Q: Which surface of the target does this binder cover? The target is a calcineurin-like phosphoesterase domain-containing protein from Methylobacteriaceae, possibly just one domain of it, and the design is an 88-residue minibinder.

Target sequence: MTHHNNLTPPRGTVWLVADTHFGHAGAIAHTDRPFRDVAEMDRLLIEAWNALVRPGDTVVHLGDFEWGHTPARAAEIFAALKGHKHLIVGNHDRARVTSLPWESVQERLTVHAEGRRIVCDHYPMRAWPGSFRGALHVHGHTHGSLPGTSQSCDVGVDGWGYAPARVTEVIARMAATPEQPEERRRARERHEEADTE

Starting binder: MLTEEEINEKLAEIAKPQLEEAEKILKKASEEGDEELLEEAFFAVGRGYIDFQGSKEAKEALKENGLTPSAFFAYFIEKFKELREKFQ

This is the structural model for those sequences.
Amino acid sequence: MTHHNNLTPPRGTVWLVADTHFGHAGAIAHTDRPFRDVAEMDRLLIEAWNALVRPGDTVVHLGDFEWGHTPARAAEIFAALKGHKHLIVGNHDRARVTSLPWESVQERLTVHAEGRRIVCDHYPMRAWPGSFRGALHVHGHTHGSLPGTSQSCDVGVDGWGYAPARVTEVIARMAATPEQPEERRRARERHEEADTE
Amino acid sequence: MLTEEEINEKLAEIAKPQLEEAEKILKKASEEGDEELLEEAFFAVGRGYIDFQGSKEAKEALKENGLTPSAFFAYFIEKFKELREKFQ
Repeated sequence: MTHHNNLTPPRGTVWLVADTHFGHAGAIAHTDRPFRDVAEMDRLLIEAWNALVRPGDTVVHLGDFEWGHTPARAAEIFAALKGHKHLIVGNHDRARVTSLPWESVQERLTVHAEGRRIVCDHYPMRAWPGSFRGALHVHGHTHGSLPGTSQSCDVGVDGWGYAPARVTEVIARMAATPEQPEERRRARERHEEADTE
Repeated sequence: MLTEEEINEKLAEIAKPQLEEAEKILKKASEEGDEELLEEAFFAVGRGYIDFQGSKEAKEALKENGLTPSAFFAYFIEKFKELREKFQ
């Protein structure tokens, strides 16, 4: 089992994805996913992933991969998904998920791509390493309910059309988002207050 | 109750602008002969459709025709595979 603190993918496109929830009927109802049942959801998620991701690409899955399948079915789904896959463990990722043949398994990973440092965690962080030097943060867990900022973004399938997102697309979405992270906004506000006194 | 053919015809009509734009983009990229450029074109086409499928306009058109978002998503994936075969 391989654990990384940092990843610089060697080649191919880098994809970010989270909260696929393969097998999880409750996810359909709770997040209002447009699928009739688990069988349809799993099939369409796999097909969408494989329509975009090439076998030589890198996929960083930010957690909550599957829930409710047998170990054999979970392994079938994993094997059907293209790309060199890395897992950032979510709150629902039990041994059946973490024991799949991921390239690496960890709770946090800094991905270096497109000249950016990208701090990956299943959970949204209010503050992260290097944020004042432009480091980005991506997460899952919130299923599209937490708005992004100029430096942070939910990469769960619910906000990305039920498919993995290219790292370049995620960076572009953050660059187009005017809301700053809370920590940077508060530091700016203190500076502005000092200037006006 | 709609037949499979009627469903496909309605889905095709809703998707027509995206599919026509996709063919235009892929044809241009294919004529340039650069594999990376063609792959970028496929990604742009896929993301554009996914964004449209989630739009208010698309959701309303699907509802008006008694169609589900999952049926539209499945239709797009099938057409995307056809486009990859056509331009590879």

A: It covers a helical face running from the target's E40 to L52, along with W15, P34, F35 and the stretch from W160 to E169. The binder meets this surface with helices 2 and 4. All structures and binding outcomes here are computed predictions, not laboratory measurements.

Q: The first round is F43→L, in binder helix 2, where phenylalanine rests against the target's W15 and R166. Is the variant predicted to bind less or more avidly than the start?

A: About equally avidly, so the start remains the running best. Leucine reaches both residues too, suggesting that the contact needs no aromatic ring.

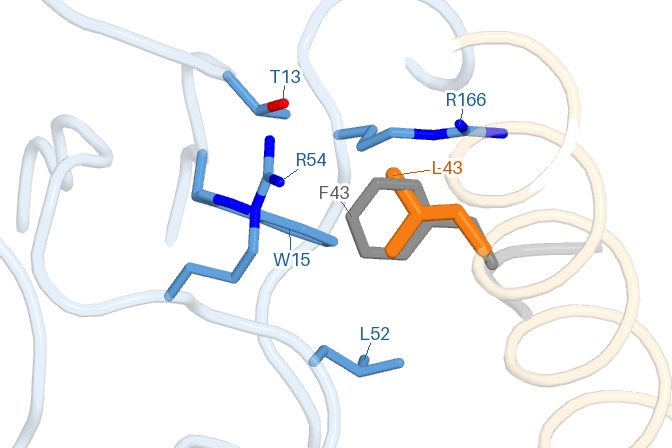
F43→L, with the old side chain gray, the new one orange, and target residues including W15 and R166 blue. Each close-up shows one of several predicted models, with close polar atoms joined by dashes; the discussion ignores those that don't recur across predictions.

Q: The binder's R47 lies against the target's W160, hydrogen-bonds to the P164 backbone and forms a salt bridge with E169. With R47→N, would you expect a stronger or weaker binder?

A: Far weaker, and arginine stays. No reliable binding arrangement emerges. Asparagine is short and neutral, so it probably cannot replace either the reach or the charge pairing.

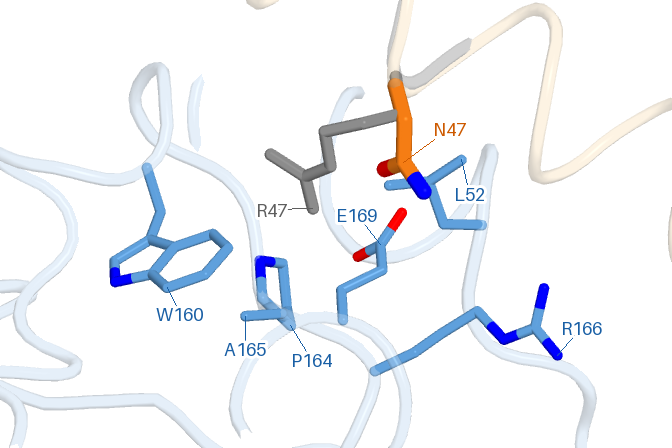
R47→N laid onto the earlier pose, near target W160, P164 and E169.

Q: In binder helix 4, F80 contacts the target's A51 and L52. Does F80→Y strengthen the predicted hold?

A: No, it stays roughly where it was, and the substitution is dropped. Tyrosine touches A51 and hydrogen-bonds to its backbone, but leaves L52. The gain and loss may cancel.

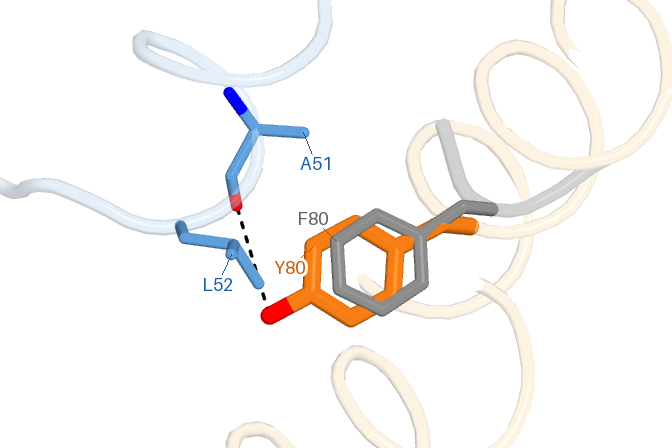
F80→Y beside target A51 and L52.

Q: The binder's R84 only grazes the target's A51. Does R84→Y make the modelled binder stickier?

A: No, far less sticky, so R84 stays. The variant cannot be placed with confidence, and such a faint original contact does not explain so large a loss.

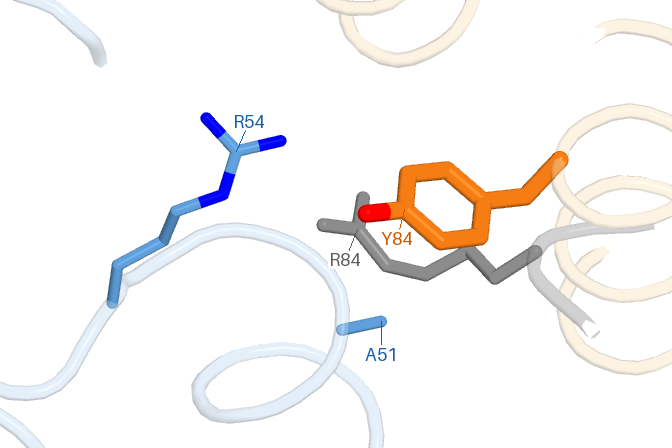
R84→Y beside target A51 and R54.

Q: P69, in binder helix 4, sits against the target's loop residue P34. Does P69→Q cost anything in predicted binding?

A: No, it gains a great deal and becomes the running best. Glutamine also sits against P34, so the contacts leave the gain unexplained. Replacing proline frees the backbone and restores its amide hydrogen, which might help the helix settle.

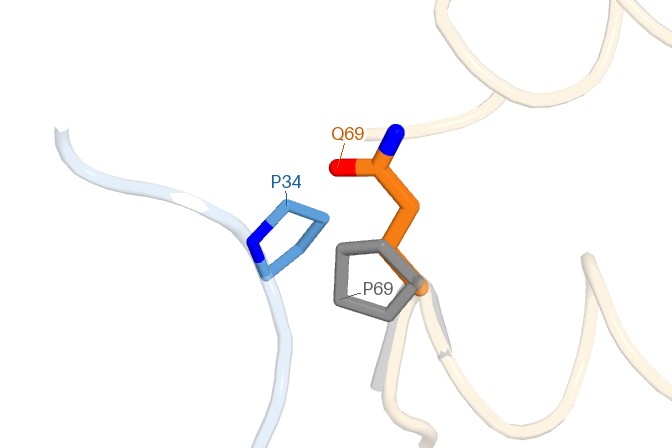
P69→Q beside target P34.

Q: With Q69 in place, F43→L comes up again, at the binder's contact with target W15 and R166. Is the binder predicted to hold on any differently?

A: Yes, it holds on better, and L43 joins the running best. Leucine keeps both partners. Elsewhere, binder E39 gains contact with target R54, binder I50 reaches target A163, and binder R84 hydrogen-bonds to the target's A51 backbone. The smaller side chain may allow closer seating, though the benefit appears only once Q69 is present.

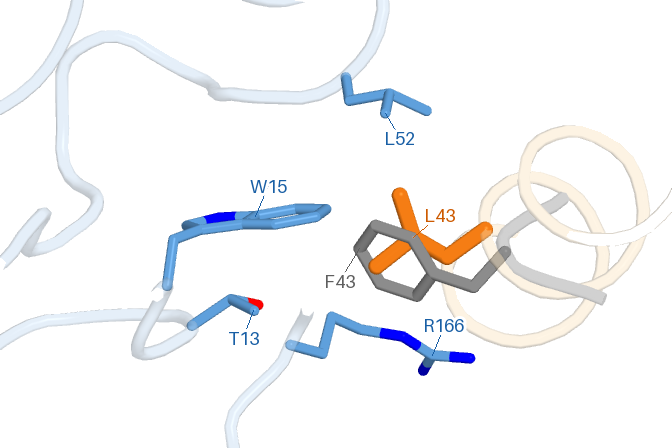
F43→L among target T13, W15, L52 and R166.

Q: The next round combines E39→S and I77→M. Binder E39 forms a salt bridge with target R54, while binder I77 lies on target E47 and A48. Is predicted binding less or more avid?

A: Less avid, and neither is kept. Serine hydrogen-bonds to R54, and methionine retains E47 and A48. However, binder R47 no longer nestles against target W160, and binder F80 leaves target L52. The lost charge pair or the longer methionine could be responsible; their effects cannot be separated.

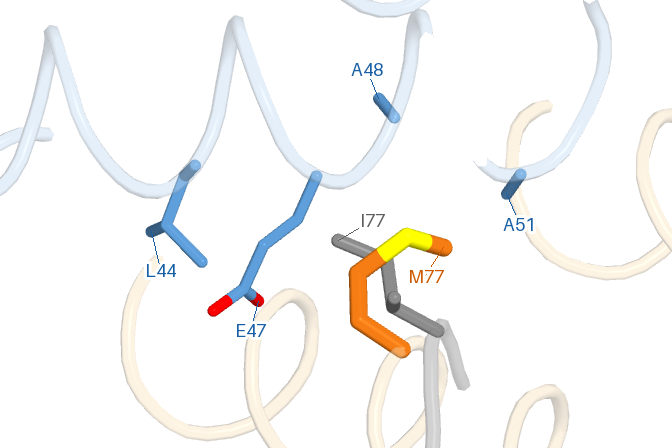
I77→M among target L44, E47, A48 and A51.

Q: Starting from those same contacts, would E39→I with I77→R give a stronger or weaker binder?

A: A far weaker one in the prediction, with no dependable placement, so both are discarded. Isoleucine cannot pair with the target's R54, and arginine brings charge to a partly nonpolar patch. Either could contribute.

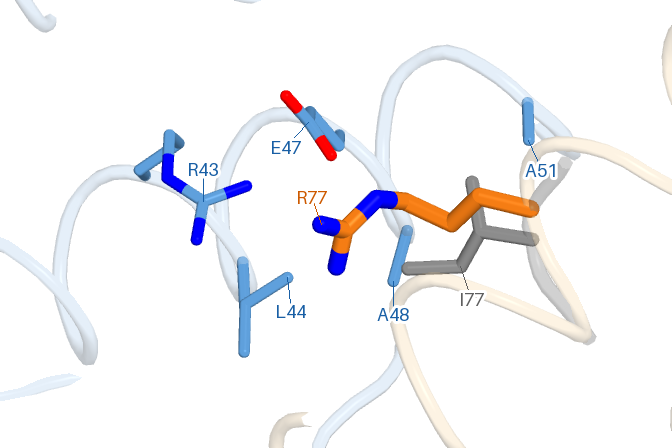
I77→R laid onto the earlier pose, near target L44, E47 and A48.

Q: N8, in binder helix 1, makes no lasting contact with the target. Does N8→R strengthen the hold?

A: No, computed binding stays about level, and the running best is unchanged. Arginine finds no steady partner either, presumably because it lies away from the interface.

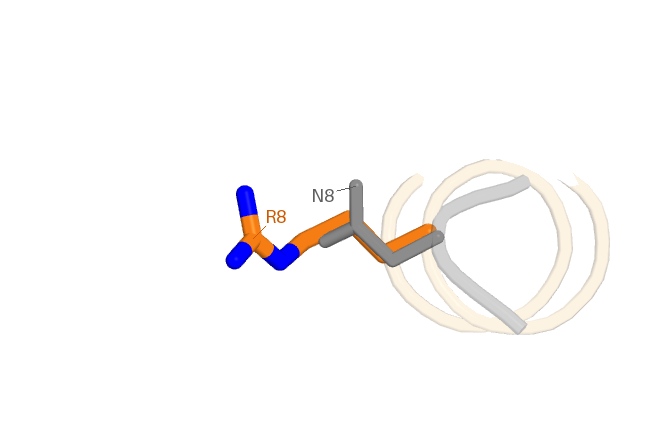
N8→R, with no target residue close enough to draw.

Q: G54, in binder helix 2, also lacks a steady partner. Does G54→Q make the binder stickier?

A: No, it is predicted to be about equally sticky, so glycine stays. Glutamine does reach the target's G161 and Y162, but an added contact need not improve a design. Restraining a flexible side chain may offset the benefit.

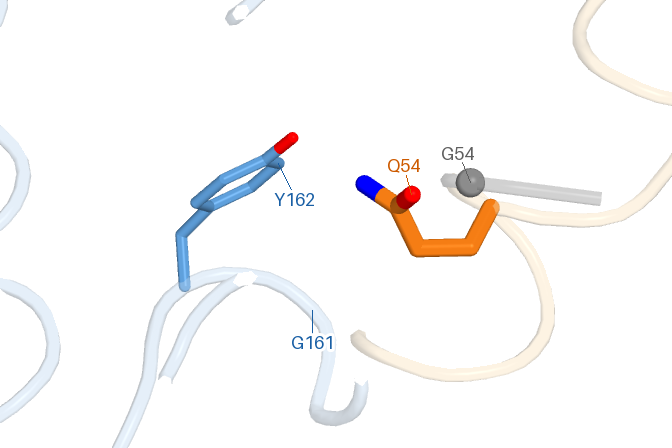
G54→Q beside target G161 and Y162.

Q: Now I50→F comes with F80→A. Binder I50 touches target L52, G161 and A163, and binder F80 covers target A51 and L52. Does the pair cost any binding?

A: No, it gains predicted binding, and both enter the running best. F50 keeps the old partners and adds target A48, while A80 only brushes A51. Binder I77 gains target L44 and binder R84 hydrogen-bonds to the target's L52 backbone, although binder E40 loses its salt bridge to target R166. Moving bulk from one helix to the other may improve the fit, but neither substitution can be credited alone.

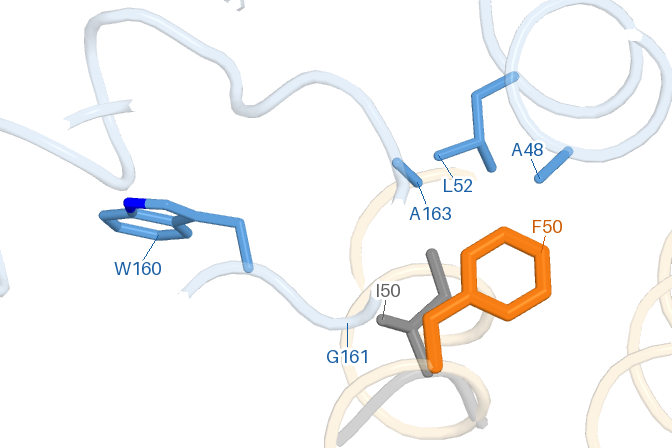
I50→F near target A48, L52, G161 and A163.

Q: If F50→E replaces that new ring against the target's A48, L52, G161 and A163, does the modelled hold change?

A: Yes, it loses much of its hold, so F50 stays. Glutamate instead meets target W160 and forms a salt bridge with target R173. Other contacts rearrange: binder Y49 reaches target P34 and Y162, and binder L43 trades target L52 for E169. The salt bridge apparently cannot make up for the lost nonpolar packing.

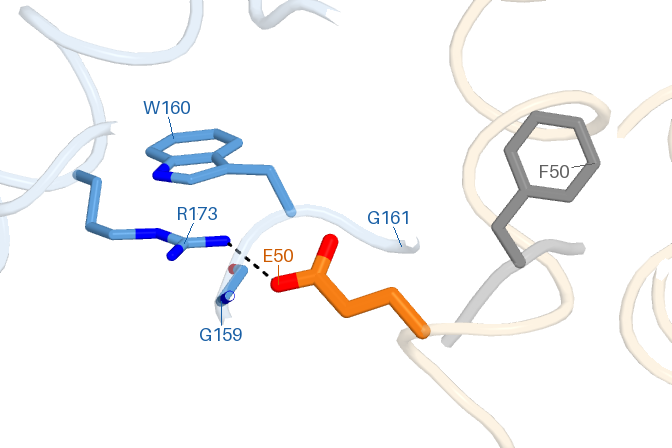
F50→E near target W160 and R173, with the old binder laid onto the new pose.

Q: The binder's R84 now hydrogen-bonds to the backbone of target A51 and L52. Is R84→L expected to bind less or more avidly than the running best?

A: Far less avidly, with no convincing bound arrangement, so arginine remains. Leucine's side chain cannot make those bonds. Yet tyrosine fares badly even before they appear, so arginine's charge or reach may matter too.

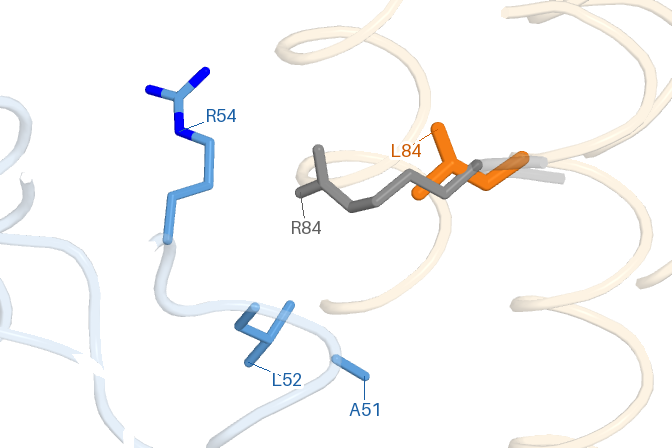
R84→L beside target A51, L52 and R54.

Q: Binder I77 nestles against target L44, E47 and A48. With I77→K, would you call the predicted binding stronger or weaker?

A: Far weaker, and isoleucine stays. The binder shifts, and lysine merely skims E47 despite their opposite charges. Binder F73 loses target F35, A48 and Y162, while binder K59 finds target P34 and Y162 and binder E40 regains target R166. The site seems to need compact nonpolar packing, which also fits the rounds containing methionine and arginine.

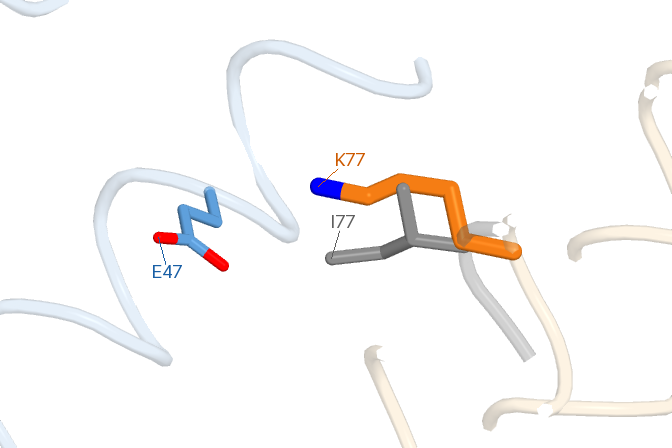
I77→K near target E47, with the old binder laid onto the new pose.

Q: Take F50→H with A74→F. Binder F50 occupies the patch around target L52 and A163, and binder A74 hardly reaches target L44. Does the pair strengthen binding?

A: No, predicted binding gets far weaker, and neither is kept. The binder has no well-defined position. Histidine may be too polar for the patch, or the new phenylalanine may crowd L44.

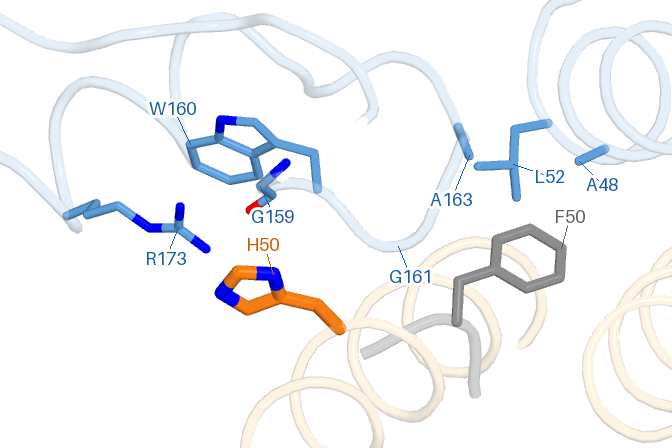
F50→H laid onto the earlier pose, near target A48, L52, G161 and A163.

Q: Binder Q53, in helix 2, lightly brushes target G161 and Y162. Does Q53→M make the modelled binder stickier?

A: No, less sticky, so glutamine stays. Methionine settles against G161, but binder F50 loses target A48. The new contact may come at the expense of a more useful one.

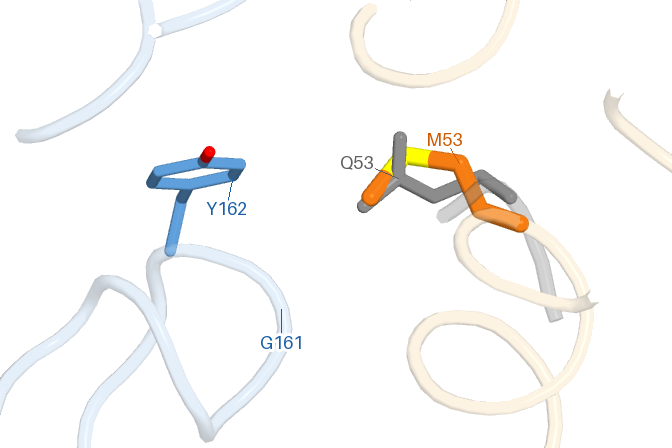
Q53→M beside target G161 and Y162.

Q: Binder E39 both leans on target R54 and forms a salt bridge with it. With E39→D, does the binder hold on any differently?

A: Not really; the prediction is much as before, and E39 remains. Aspartate keeps the salt bridge without the packing, and binder R84 comes near the like-charged R54. Charge may matter more than length at this position.

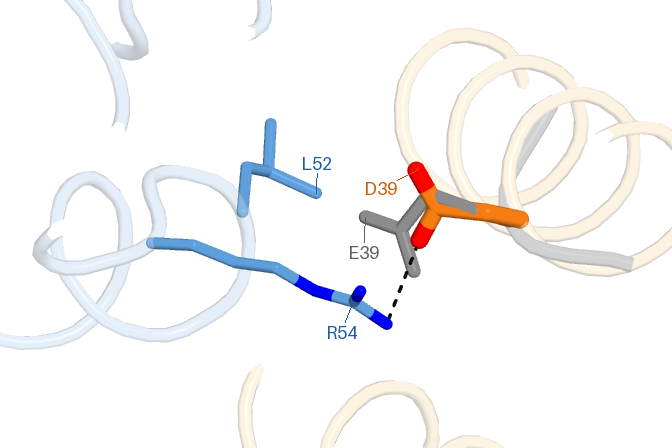
E39→D beside target L52 and R54.

Q: F50→N and R84→M replace the binder's ring against target A48, L52, G161 and A163, and its hydrogen-bond donor to the A51 and L52 backbone. Do they cost any binding?

A: Yes, much predicted binding is lost, no trustworthy placement emerges, and both are dropped. Losing the nonpolar ring or the arginine could each explain it, since both positions also suffer when changed singly.

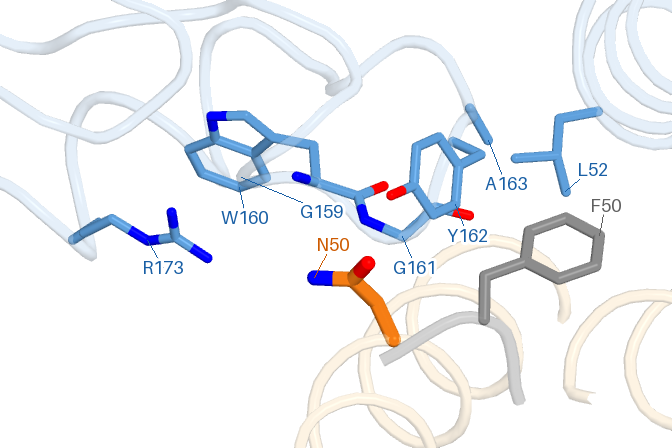
F50→N laid onto the earlier pose, near target L52, G161 and A163.

Q: Which design is best overall?

A: The one carrying F43→L, I50→F, P69→Q and F80→A. It is predicted to bind far better than the start, with a confidently modelled interface.

Final binder: MLTEEEINEKLAEIAKPQLEEAEKILKKASEEGDEELLEEAFLAVGRGYFDFQGSKEAKEALKENGLTQSAFFAYFIEKAKELREKFQ

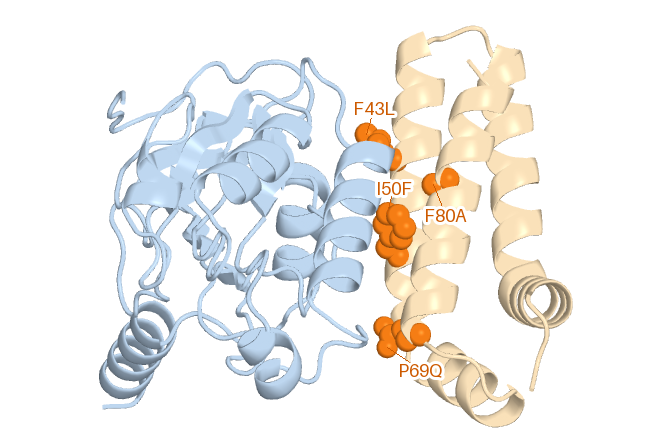
The whole final complex, with the target pale blue, the binder pale orange and side chains that differ from the start as orange spheres.

Q: What does this target want from a binder?

A: The predictions favor a nonpolar center with polar anchors around it. On binder helix 2, that means leucine at 43 against target W15, L52 and R166, and phenylalanine at 50 against target A48, L52, G161 and A163, accompanied by a small alanine at binder position 80. On helix 4, they favor compact, nonpolar I77 against target L44, E47 and A48. The binder's F73 ring covers target F35, L44, A48 and Y162, and its S70 hydrogen-bonds to target E40, though neither position is varied.

Around that center, they favor arginine at binder position 47 for target E169 and the nearby backbone, arginine at 84 for the target's A51 and L52 backbone, glutamine over proline at 69, and probably an acidic residue at 39 facing target R54. They disfavor replacing either arginine, putting charge at 50 or 77, and adding peripheral contacts that disturb the central packing.